The binder covered a patch near the C-terminus of a metal-binding protein from Cyanophyceae, where a short helix and its neighbouring loops presented nonpolar side chains alongside several arginines. Every structure here was computed, and every statement about binding was inferred from those models rather than measured.

Target sequence: MTHILFVCEACGFSAEQELYEGQPGGTHLLHQLMPLYENWARKSELEIQTVGCLCACDRPCAIALGATSKITYLFGDLPPLESAEALLKLGELYLDSEDGYILPAKLPMVLRNRRYARIPPVPSV

Starting binder, an 88-residue minibinder: GLMREFKKLVRRTAKALGESFSDYEIKEMAEYMMKQLRENGGSFTKKQFFDLMLEVFNVSEEEEEAAEKIRKLVEEFAKENHKYVINN

Predicted structure:
């Protein structure tokens, strides 16, 4: 079962600022995330992919998290310099959840109230 | 109905614990409780409901003050909802 964290590479830095030090928010988020991911014990179980757009550009930075037969989530308004550790914690919770559901109280604080979509898994026939 | 009662309980419990959840998150938490009720055959013992509430709020029994607040709210809810939370 493939688990993927999709990161919007082109997301602006925040709603008020497109670039920080010459780079968009998604690039900053990836720069924070990838070193932690490379040392992450669950790295072999979850892939990080970049995407050009998740259609959440008015709420930068955006990510999506999905797997076959699990709920797919969209998060937005993620602070690019402060979210990387929380995303790996989210990944752990998601990996350990059979259908991908994560109770709100279990979310890292930086992710609370920033989950904008919950897409149910496609049922098996 | 019961969904309204679960949402009220979640709001009261969040307030008692000093937690803040959006209306969407409260609905999600109540929907989870409804799902667990159906999977449990339509009712809970007080122990089962207490354990569910601990899970919903991510509280361990070792967090004594928070767990006691949840226990009191479970007792109150059970008194008002005998059909769904049974004294066994």
């Amino acid at each position: 079962m493939t688990h993927i964290l999709f990161v919007c590479e082109a997301c602006g830095f925040s709603a008020e600022q497109e670039l920080y030090e010459g780079q968009p928010g998604g690039t900053h988020l990836l720069h924070q995330l990838m070193p932690l991911y490379e040392n992450w014990a669950r790295k072999s179980e979850l892939e990080i992919q970049t995407v050009g757009c998740l259609c959440a550009c008015d709420r930068p930075c955006a990510i999506a998290l999905g797997a076959t037969s699990k709920i797919t989530y969209l998060f937005g308004d993620l602070p690019p310099l402060e979210s990387a550790e929380a995303l790996l914690k989210l990944g752990e919770l998601y990996l350990d959840s059979e259908d991908g559901y994560i109770l709100p109280a279990k979310l890292p604080m930086v992710l609370r109230n920033r989950r904008y979509a919950r897409i149910p898994p496609v049922p098996s026939v | 109905g019961l969904m309204r009662e679960f949402k009220k309980l979640v709001r009261r419990t969040a307030k008692a614990l000093g937690e803040s959840f959006s209306d969407y998150e409260i609905k999600e938490m109540a929907e989870y409780m409804m799902k667990q009720l159906r999977e449990n055959g339509g009712s809970f013992t007080k122990k089962q409901f207490f354990d569910l509430m601990l899970e919903v709020f991510n509280v361990s029994e070792e967090e004594e003050e928070a767990a006691e607040k949840i226990r009191k709210l479970v007792e109150e809810f059970a008194k008002e909802n005998h059909k769904y939370v049974i004294n066994n």

On the target, Tyr101, Leu103, Pro104 and Ala105 offered surface to pack against, while Lys106, Arg112, Asn113, Arg115 and Arg118 offered charges and hydrogen bonds. All mutations were in the binder. Each mutant was made from, and compared with, the current lead, initially the starting design.

## Mutant 1: E25D, M29Q, Y32L

All three positions lay in the binder's second helix. Glu25 had touched the target's Pro104 and Asn113, hydrogen-bonding to the latter's backbone. Met29 had rested on Pro104, and Tyr32 on Tyr101 and Leu103. The mutations were predicted to destabilize the complex severely, and no reliable binding pose emerged. A polar glutamine and a smaller leucine may have covered the nonpolar patch poorly.

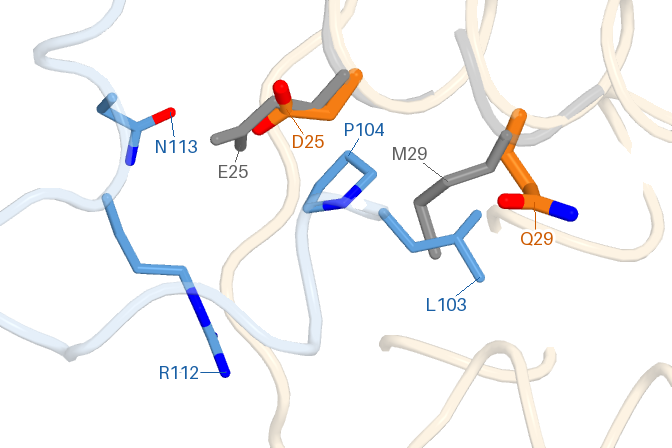
E25D and M29Q overlaid on the lead's pose near target Pro104 and Asn113, with old side chains gray, new ones orange and target residues blue. The close-ups each come from a single predicted structure, whose polar contacts are dashed; a bond that most other predictions lack is treated as absent in the text.

## Mutant 2: E19K, M29E

The binder's Glu19, in a loop, had formed a salt bridge with target Arg112, and Met29 had lain against Pro104. A large destabilization was predicted, leaving the binder's placement uncertain. Lysine would face a like charge, and glutamate would bring a charge onto a nonpolar ring. Either could have contributed.

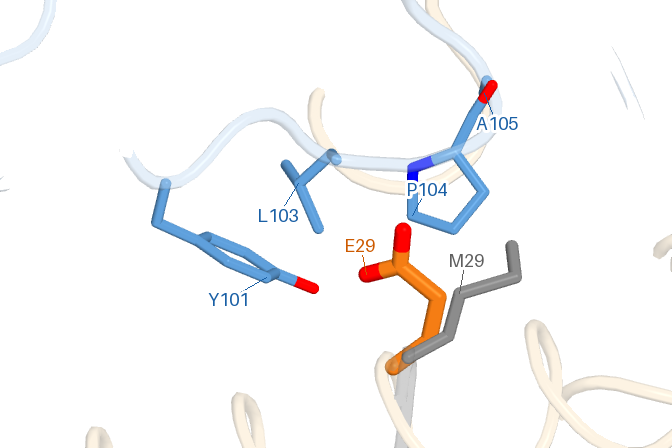
M29E overlaid on the lead's pose near target Leu103 and Pro104.

## Mutant 3: E28N, Y32Q

Glu28, in the binder's second helix, had paired with target Arg115 and Arg118, while Tyr32 had covered Tyr101 and Leu103. This pair was also predicted to destabilize the complex greatly. There was no dependable pose to inspect, but the two neutral amides removed a negative charge and an aromatic surface, both plausibly useful.

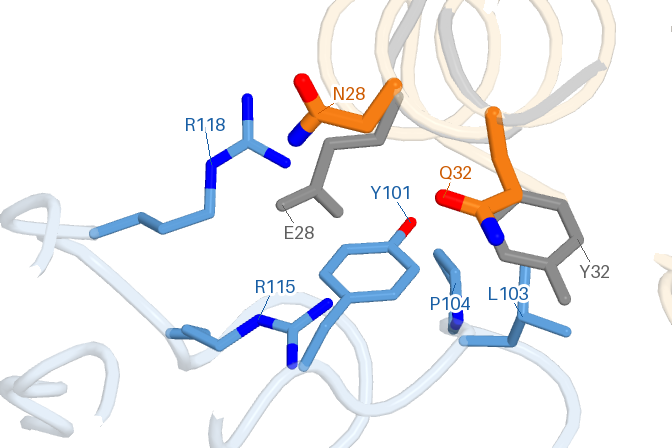
E28N and Y32Q overlaid on the lead's pose near target Tyr101, Leu103, Arg115 and Arg118.

## Mutant 4: E28R, E55V

Binder Glu28 had bridged target Arg115 and Arg118, and Glu55, in the third helix, had leaned on Leu103. The prediction was for a far less stable complex, with no trustworthy arrangement of the chains. Repulsion between the new arginine and the target's arginines seemed likely, although the valine's share was unknown.

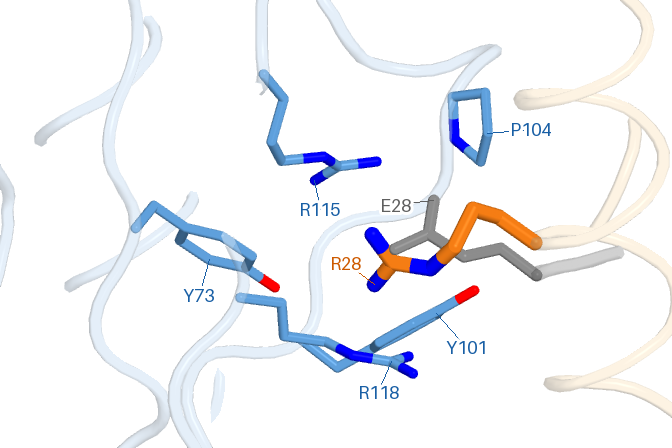
E28R near target Tyr101, Arg115 and Arg118.

## Mutant 5: E25D, N58L

Binder Glu25 had contacted Pro104 and Asn113, and Asn58, in a loop, had sat against target Ala105 and Lys106. Together the mutations were predicted to destabilize the complex. Leu58 kept the same neighbours. Asp25 retained Pro104 and the bond to Asn113's backbone, and gained a salt bridge to Arg115, which binder Glu28 lost. That exchange may have been unfavorable, though other contacts formed nearby. Since the pose survived E25D here, mutant 1's collapse more likely involved position 29 or 32.

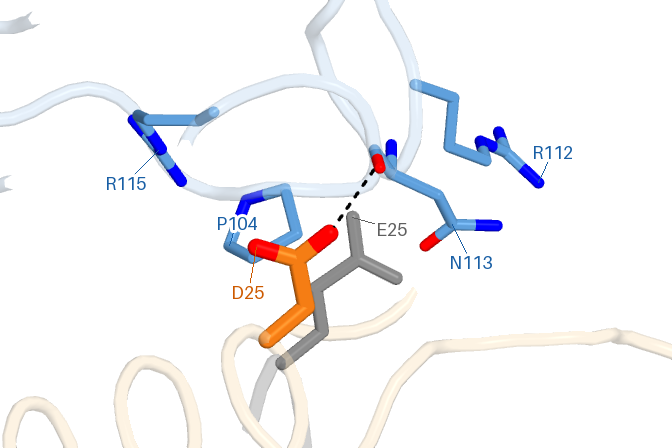
E25D near target Pro104, Asn113 and Arg115.

## Mutant 6: S22E, E25H, E28L

Ser22, in the binder's loop, and Glu25 had both hydrogen-bonded to target Asn113, while Glu28 had engaged Arg115 and Arg118. Modelling predicted that the trio would sharply destabilize the complex, and it gave no credible pose. Leucine could not pair with the arginines, and the larger residue at 22 and the ring at 25 may have disturbed the bonds to Asn113.

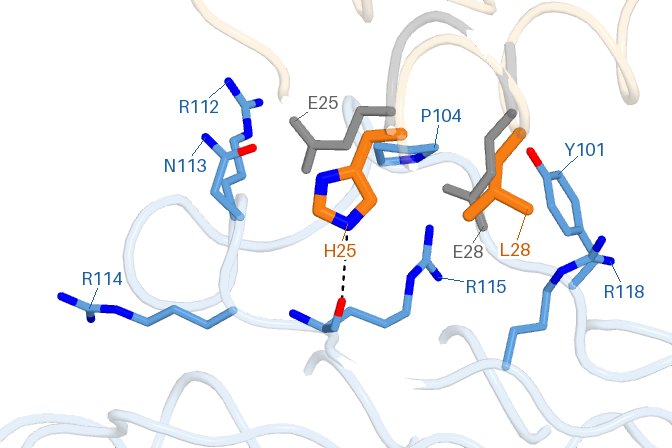
E28L and E25H near target Pro104, Asn113, Arg115 and Arg118.

## Mutant 7: F21D, E28Y, N58W

The binder's loop residue Phe21 had nestled against target Pro104, Ala105 and Arg112. Glu28 had paired with Arg115 and Arg118, and Asn58 had touched Ala105 and Lys106. Heavy destabilization of the complex was predicted, and the binder could not be placed reliably. Lost aromatic packing, a lost charge and crowding by tryptophan were all possible causes.

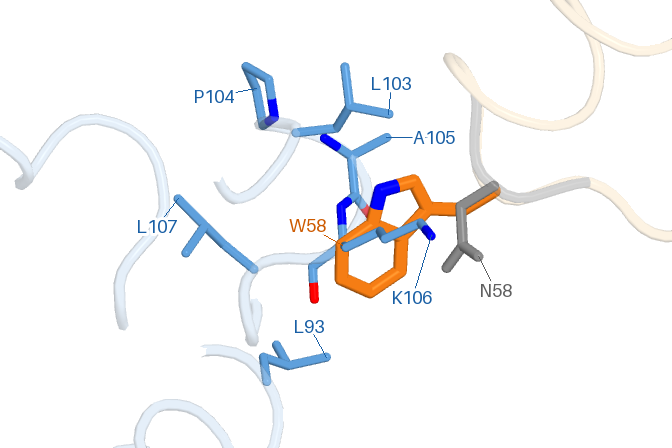
N58W overlaid on the lead's pose near target Ala105 and Lys106.

## Mutant 8: S22N, E28D

Binder Ser22 had hydrogen-bonded to target Asn113, and Glu28 had reached Arg115 and Arg118. These mutations were predicted to stabilize the complex, and the mutant became the current lead. Asn22 both bonded to Asn113 and lay against it. Asp28 preserved the arginine pairing while adding a hydrogen bond to Tyr101 and packing against Tyr101 and Pro104. The shorter acid apparently fitted closer to the nonpolar patch without sacrificing charge.

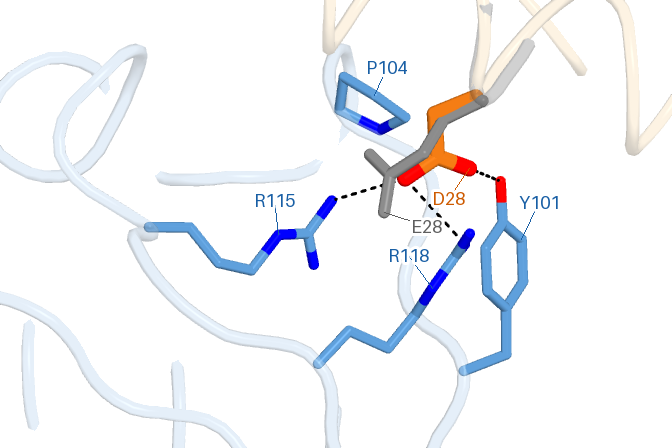
E28D among target Tyr101, Pro104, Arg115 and Arg118.

## Mutant 9: N22S, I26V

Binder Asn22 had engaged target Asn113, whereas Ile26, in the second helix, had no lasting contact with the target. Predicted stability was essentially unchanged, so the current lead stayed. Ser22 still touched Asn113 and bonded to it through the backbone. Binder Ser20 also bonded to Asn113, while Glu25 traded its bond there for a salt bridge with Arg115. Restoring serine at little apparent cost suggested that E28D had supplied most of the previous gain, although I26V clouded the comparison.

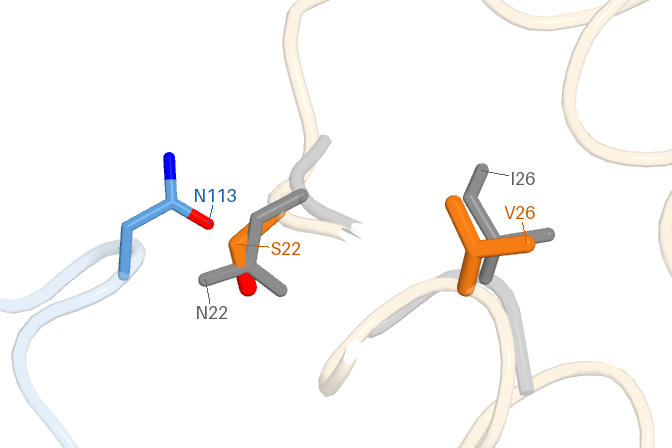
N22S and I26V with target Asn113.

## Mutant 10: E19K, E55Y

Binder Glu19 had paired with target Arg112, and Glu55 had rested on Leu103. This combination was predicted to destabilize the complex. Lys19 made no persistent contact. Tyr55 kept Leu103 and added packing and a backbone hydrogen bond with Lys106, to which binder Asn58 also bonded. These additions perhaps failed to repay the lost salt bridge. The pose withstood E19K here, pointing tentatively to M29E in mutant 2.

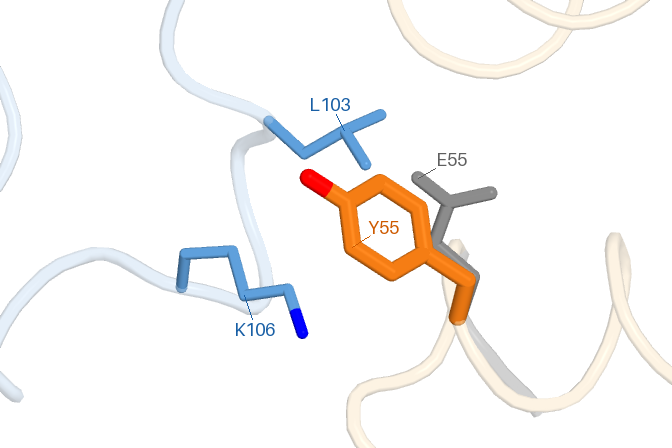
E55Y beside target Leu103 and Lys106.

## Mutant 11: E25S, H82Y

In the current lead, Glu25 had touched target Pro104 and bonded to the backbone of Asn113. His82, in a binder loop, had no steady partner on the target. A more stable complex was predicted, making this mutant the current lead. Ser25 kept Pro104 but dropped the hydrogen bond, binder Ser20 gained a backbone bond to Asn113, and Tyr82 stayed out of the interface. A smaller residue at 25 may have let the nearby loop settle, but an indirect effect of Tyr82 could not be excluded.

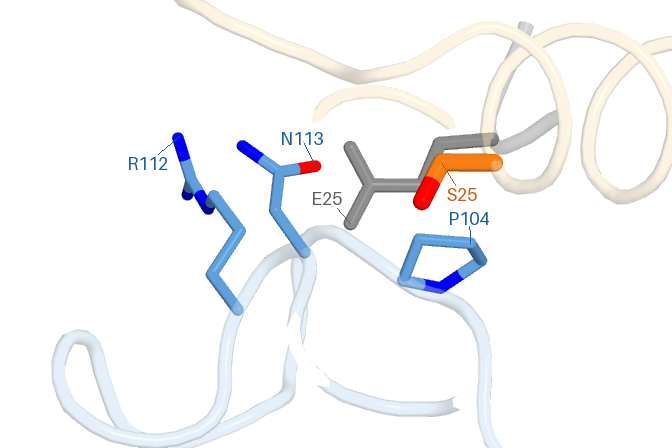
E25S near target Pro104, Arg112 and Asn113.

## Mutant 12: E19I, S20N, D28E

Binder Glu19 had paired with target Arg112, and Ser20 had made a backbone bond to Asn113. Asp28 had contacted Tyr101, Pro104, Arg115 and Arg118. The three changes were predicted to destabilize the complex. Ile19 merely lay against Arg112, and Asn20 kept the backbone bond. Glu28 still paired with the arginines but lost Tyr101. The result fitted a preference for aspartate at 28, for an acid at 19, or for both.

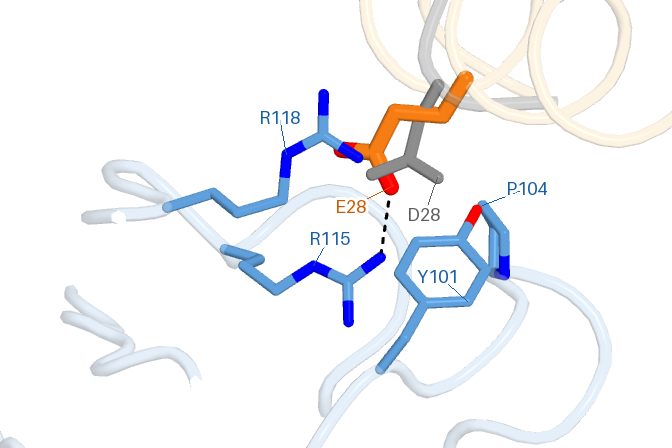
D28E among target Tyr101, Pro104, Arg115 and Arg118.

## Mutant 13: F21W, E55K

Binder Phe21 had fitted against target Pro104, Ala105 and Arg112, and Glu55 against Leu103. Predicted stability fell with this pair. Both new residues kept those neighbours, and binder Asn58 gained hydrogen bonds to Ala105 and Lys106, but Glu19 lost its salt bridge to Arg112. The bulkier tryptophan may have disturbed that pairing, or lysine may have been ill suited to this positively charged surface.

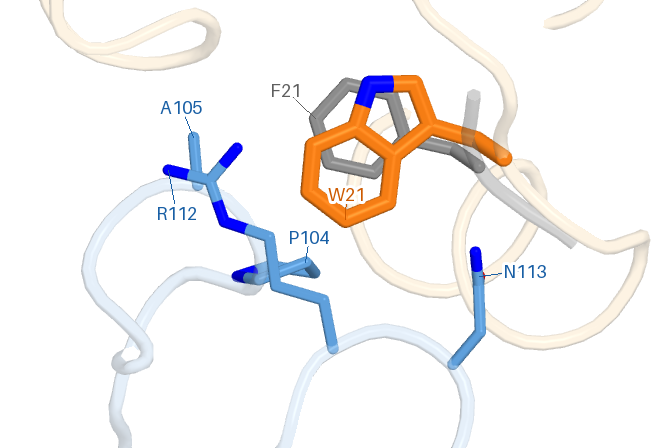
F21W near target Pro104, Ala105 and Arg112.

## Mutant 14: S20D, Y24E, N81S

Binder Ser20 had made a backbone bond to target Asn113. Neither Tyr24, in the second helix, nor the loop residue Asn81 had touched the target consistently. The set was predicted to stabilize the complex, and it was carried forward as the current lead. Asp20 kept the same bond, and the other two still lacked steady partners, so contacts did not explain the gain. Extra negative charge near the target's arginines was one possibility.

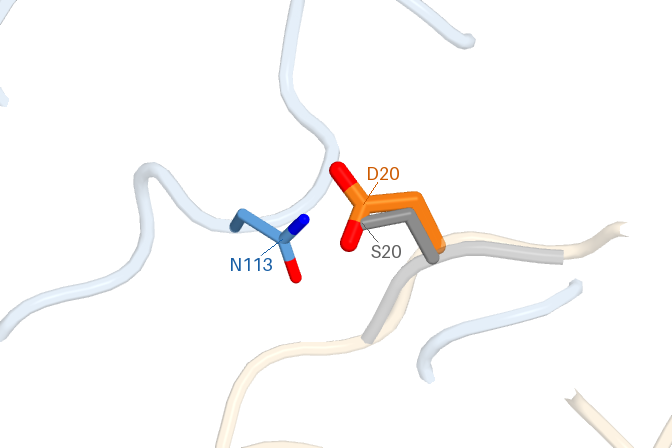
S20D beside target Asn113.

## Mutant 15: E19P, F21A

Binder Glu19 had paired with target Arg112, and Phe21 had covered Pro104, Ala105 and Arg112. The complex was predicted to be strongly destabilized, with no well-defined pose. Other replacements of Glu19 had left a pose intact, so losing the phenyl ring was a likely cause, although proline could also have distorted the loop.

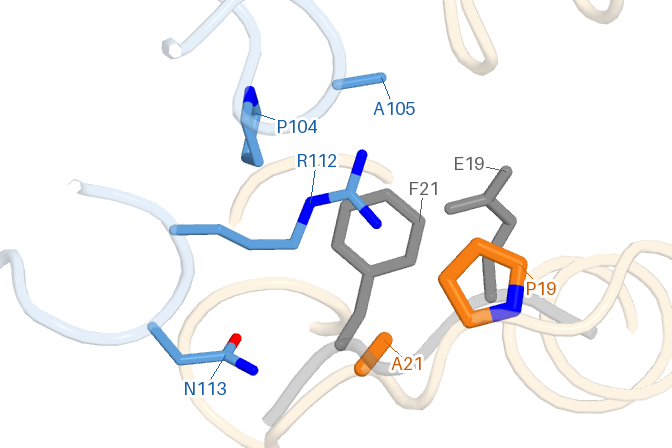
F21A and E19P overlaid on the lead's pose near target Pro104, Ala105 and Arg112.

## Mutant 16: N22H, E31K

Binder Asn22 had packed and hydrogen-bonded with target Asn113, and Glu31, in the second helix, had formed a salt bridge with Arg118. The mutations were predicted to destabilize the complex. His22 stayed against Asn113 but kept only part of the hydrogen bonding, and a bond from binder Ser25 to Asn113, present in the current lead, disappeared. Lys31 found no stable partner. Both the charge reversal and the looser hold on Asn113 may have mattered.

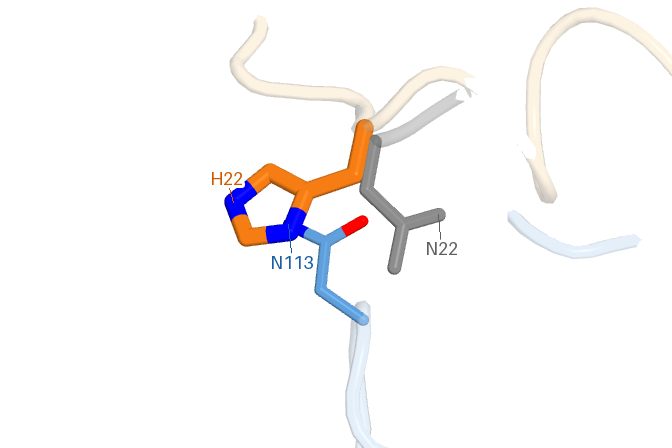
N22H beside target Asn113.

## What the target wanted

The best design was mutant 14, carrying S20D, S22N, Y24E, E25S, E28D, N81S and H82Y. It had a confidently modelled interface and was predicted to form a far more stable complex than the starting design.

Final binder: GLMREFKKLVRRTAKALGEDFNDESIKDMAEYMMKQLRENGGSFTKKQFFDLMLEVFNVSEEEEEAAEKIRKLVEEFAKESYKYVINN

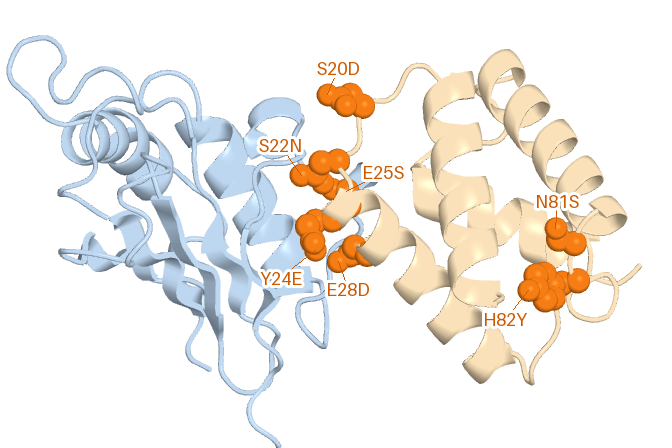
The final complex, with the target pale blue, the binder pale orange and side chains that differ from the start as orange spheres.

Because mutations always came in groups, preferences at individual positions remained inferences. The predictions favored a binder with nonpolar cover for the target's Tyr101, Leu103, Pro104 and Ala105, supplied by Phe21, Met29 and Tyr32. Around that centre they favored acids facing the arginines: Glu19 for Arg112, Glu31 for Arg118, and the short Asp28 for Arg115 and Arg118, where it also reached Tyr101. Compact polar residues at binder positions 20, 22 and 25 suited target Asn113, partly through backbone bonds. No mutant that replaced Glu55 or Asn58, by target Leu103, Ala105 and Lys106, improved on its lead.

The predictions disfavored removing or reversing the acids at 19, 28 and 31, and putting small or polar residues at 21, 29 and 32. Added bulk and extra contacts did not by themselves ensure better predicted stability.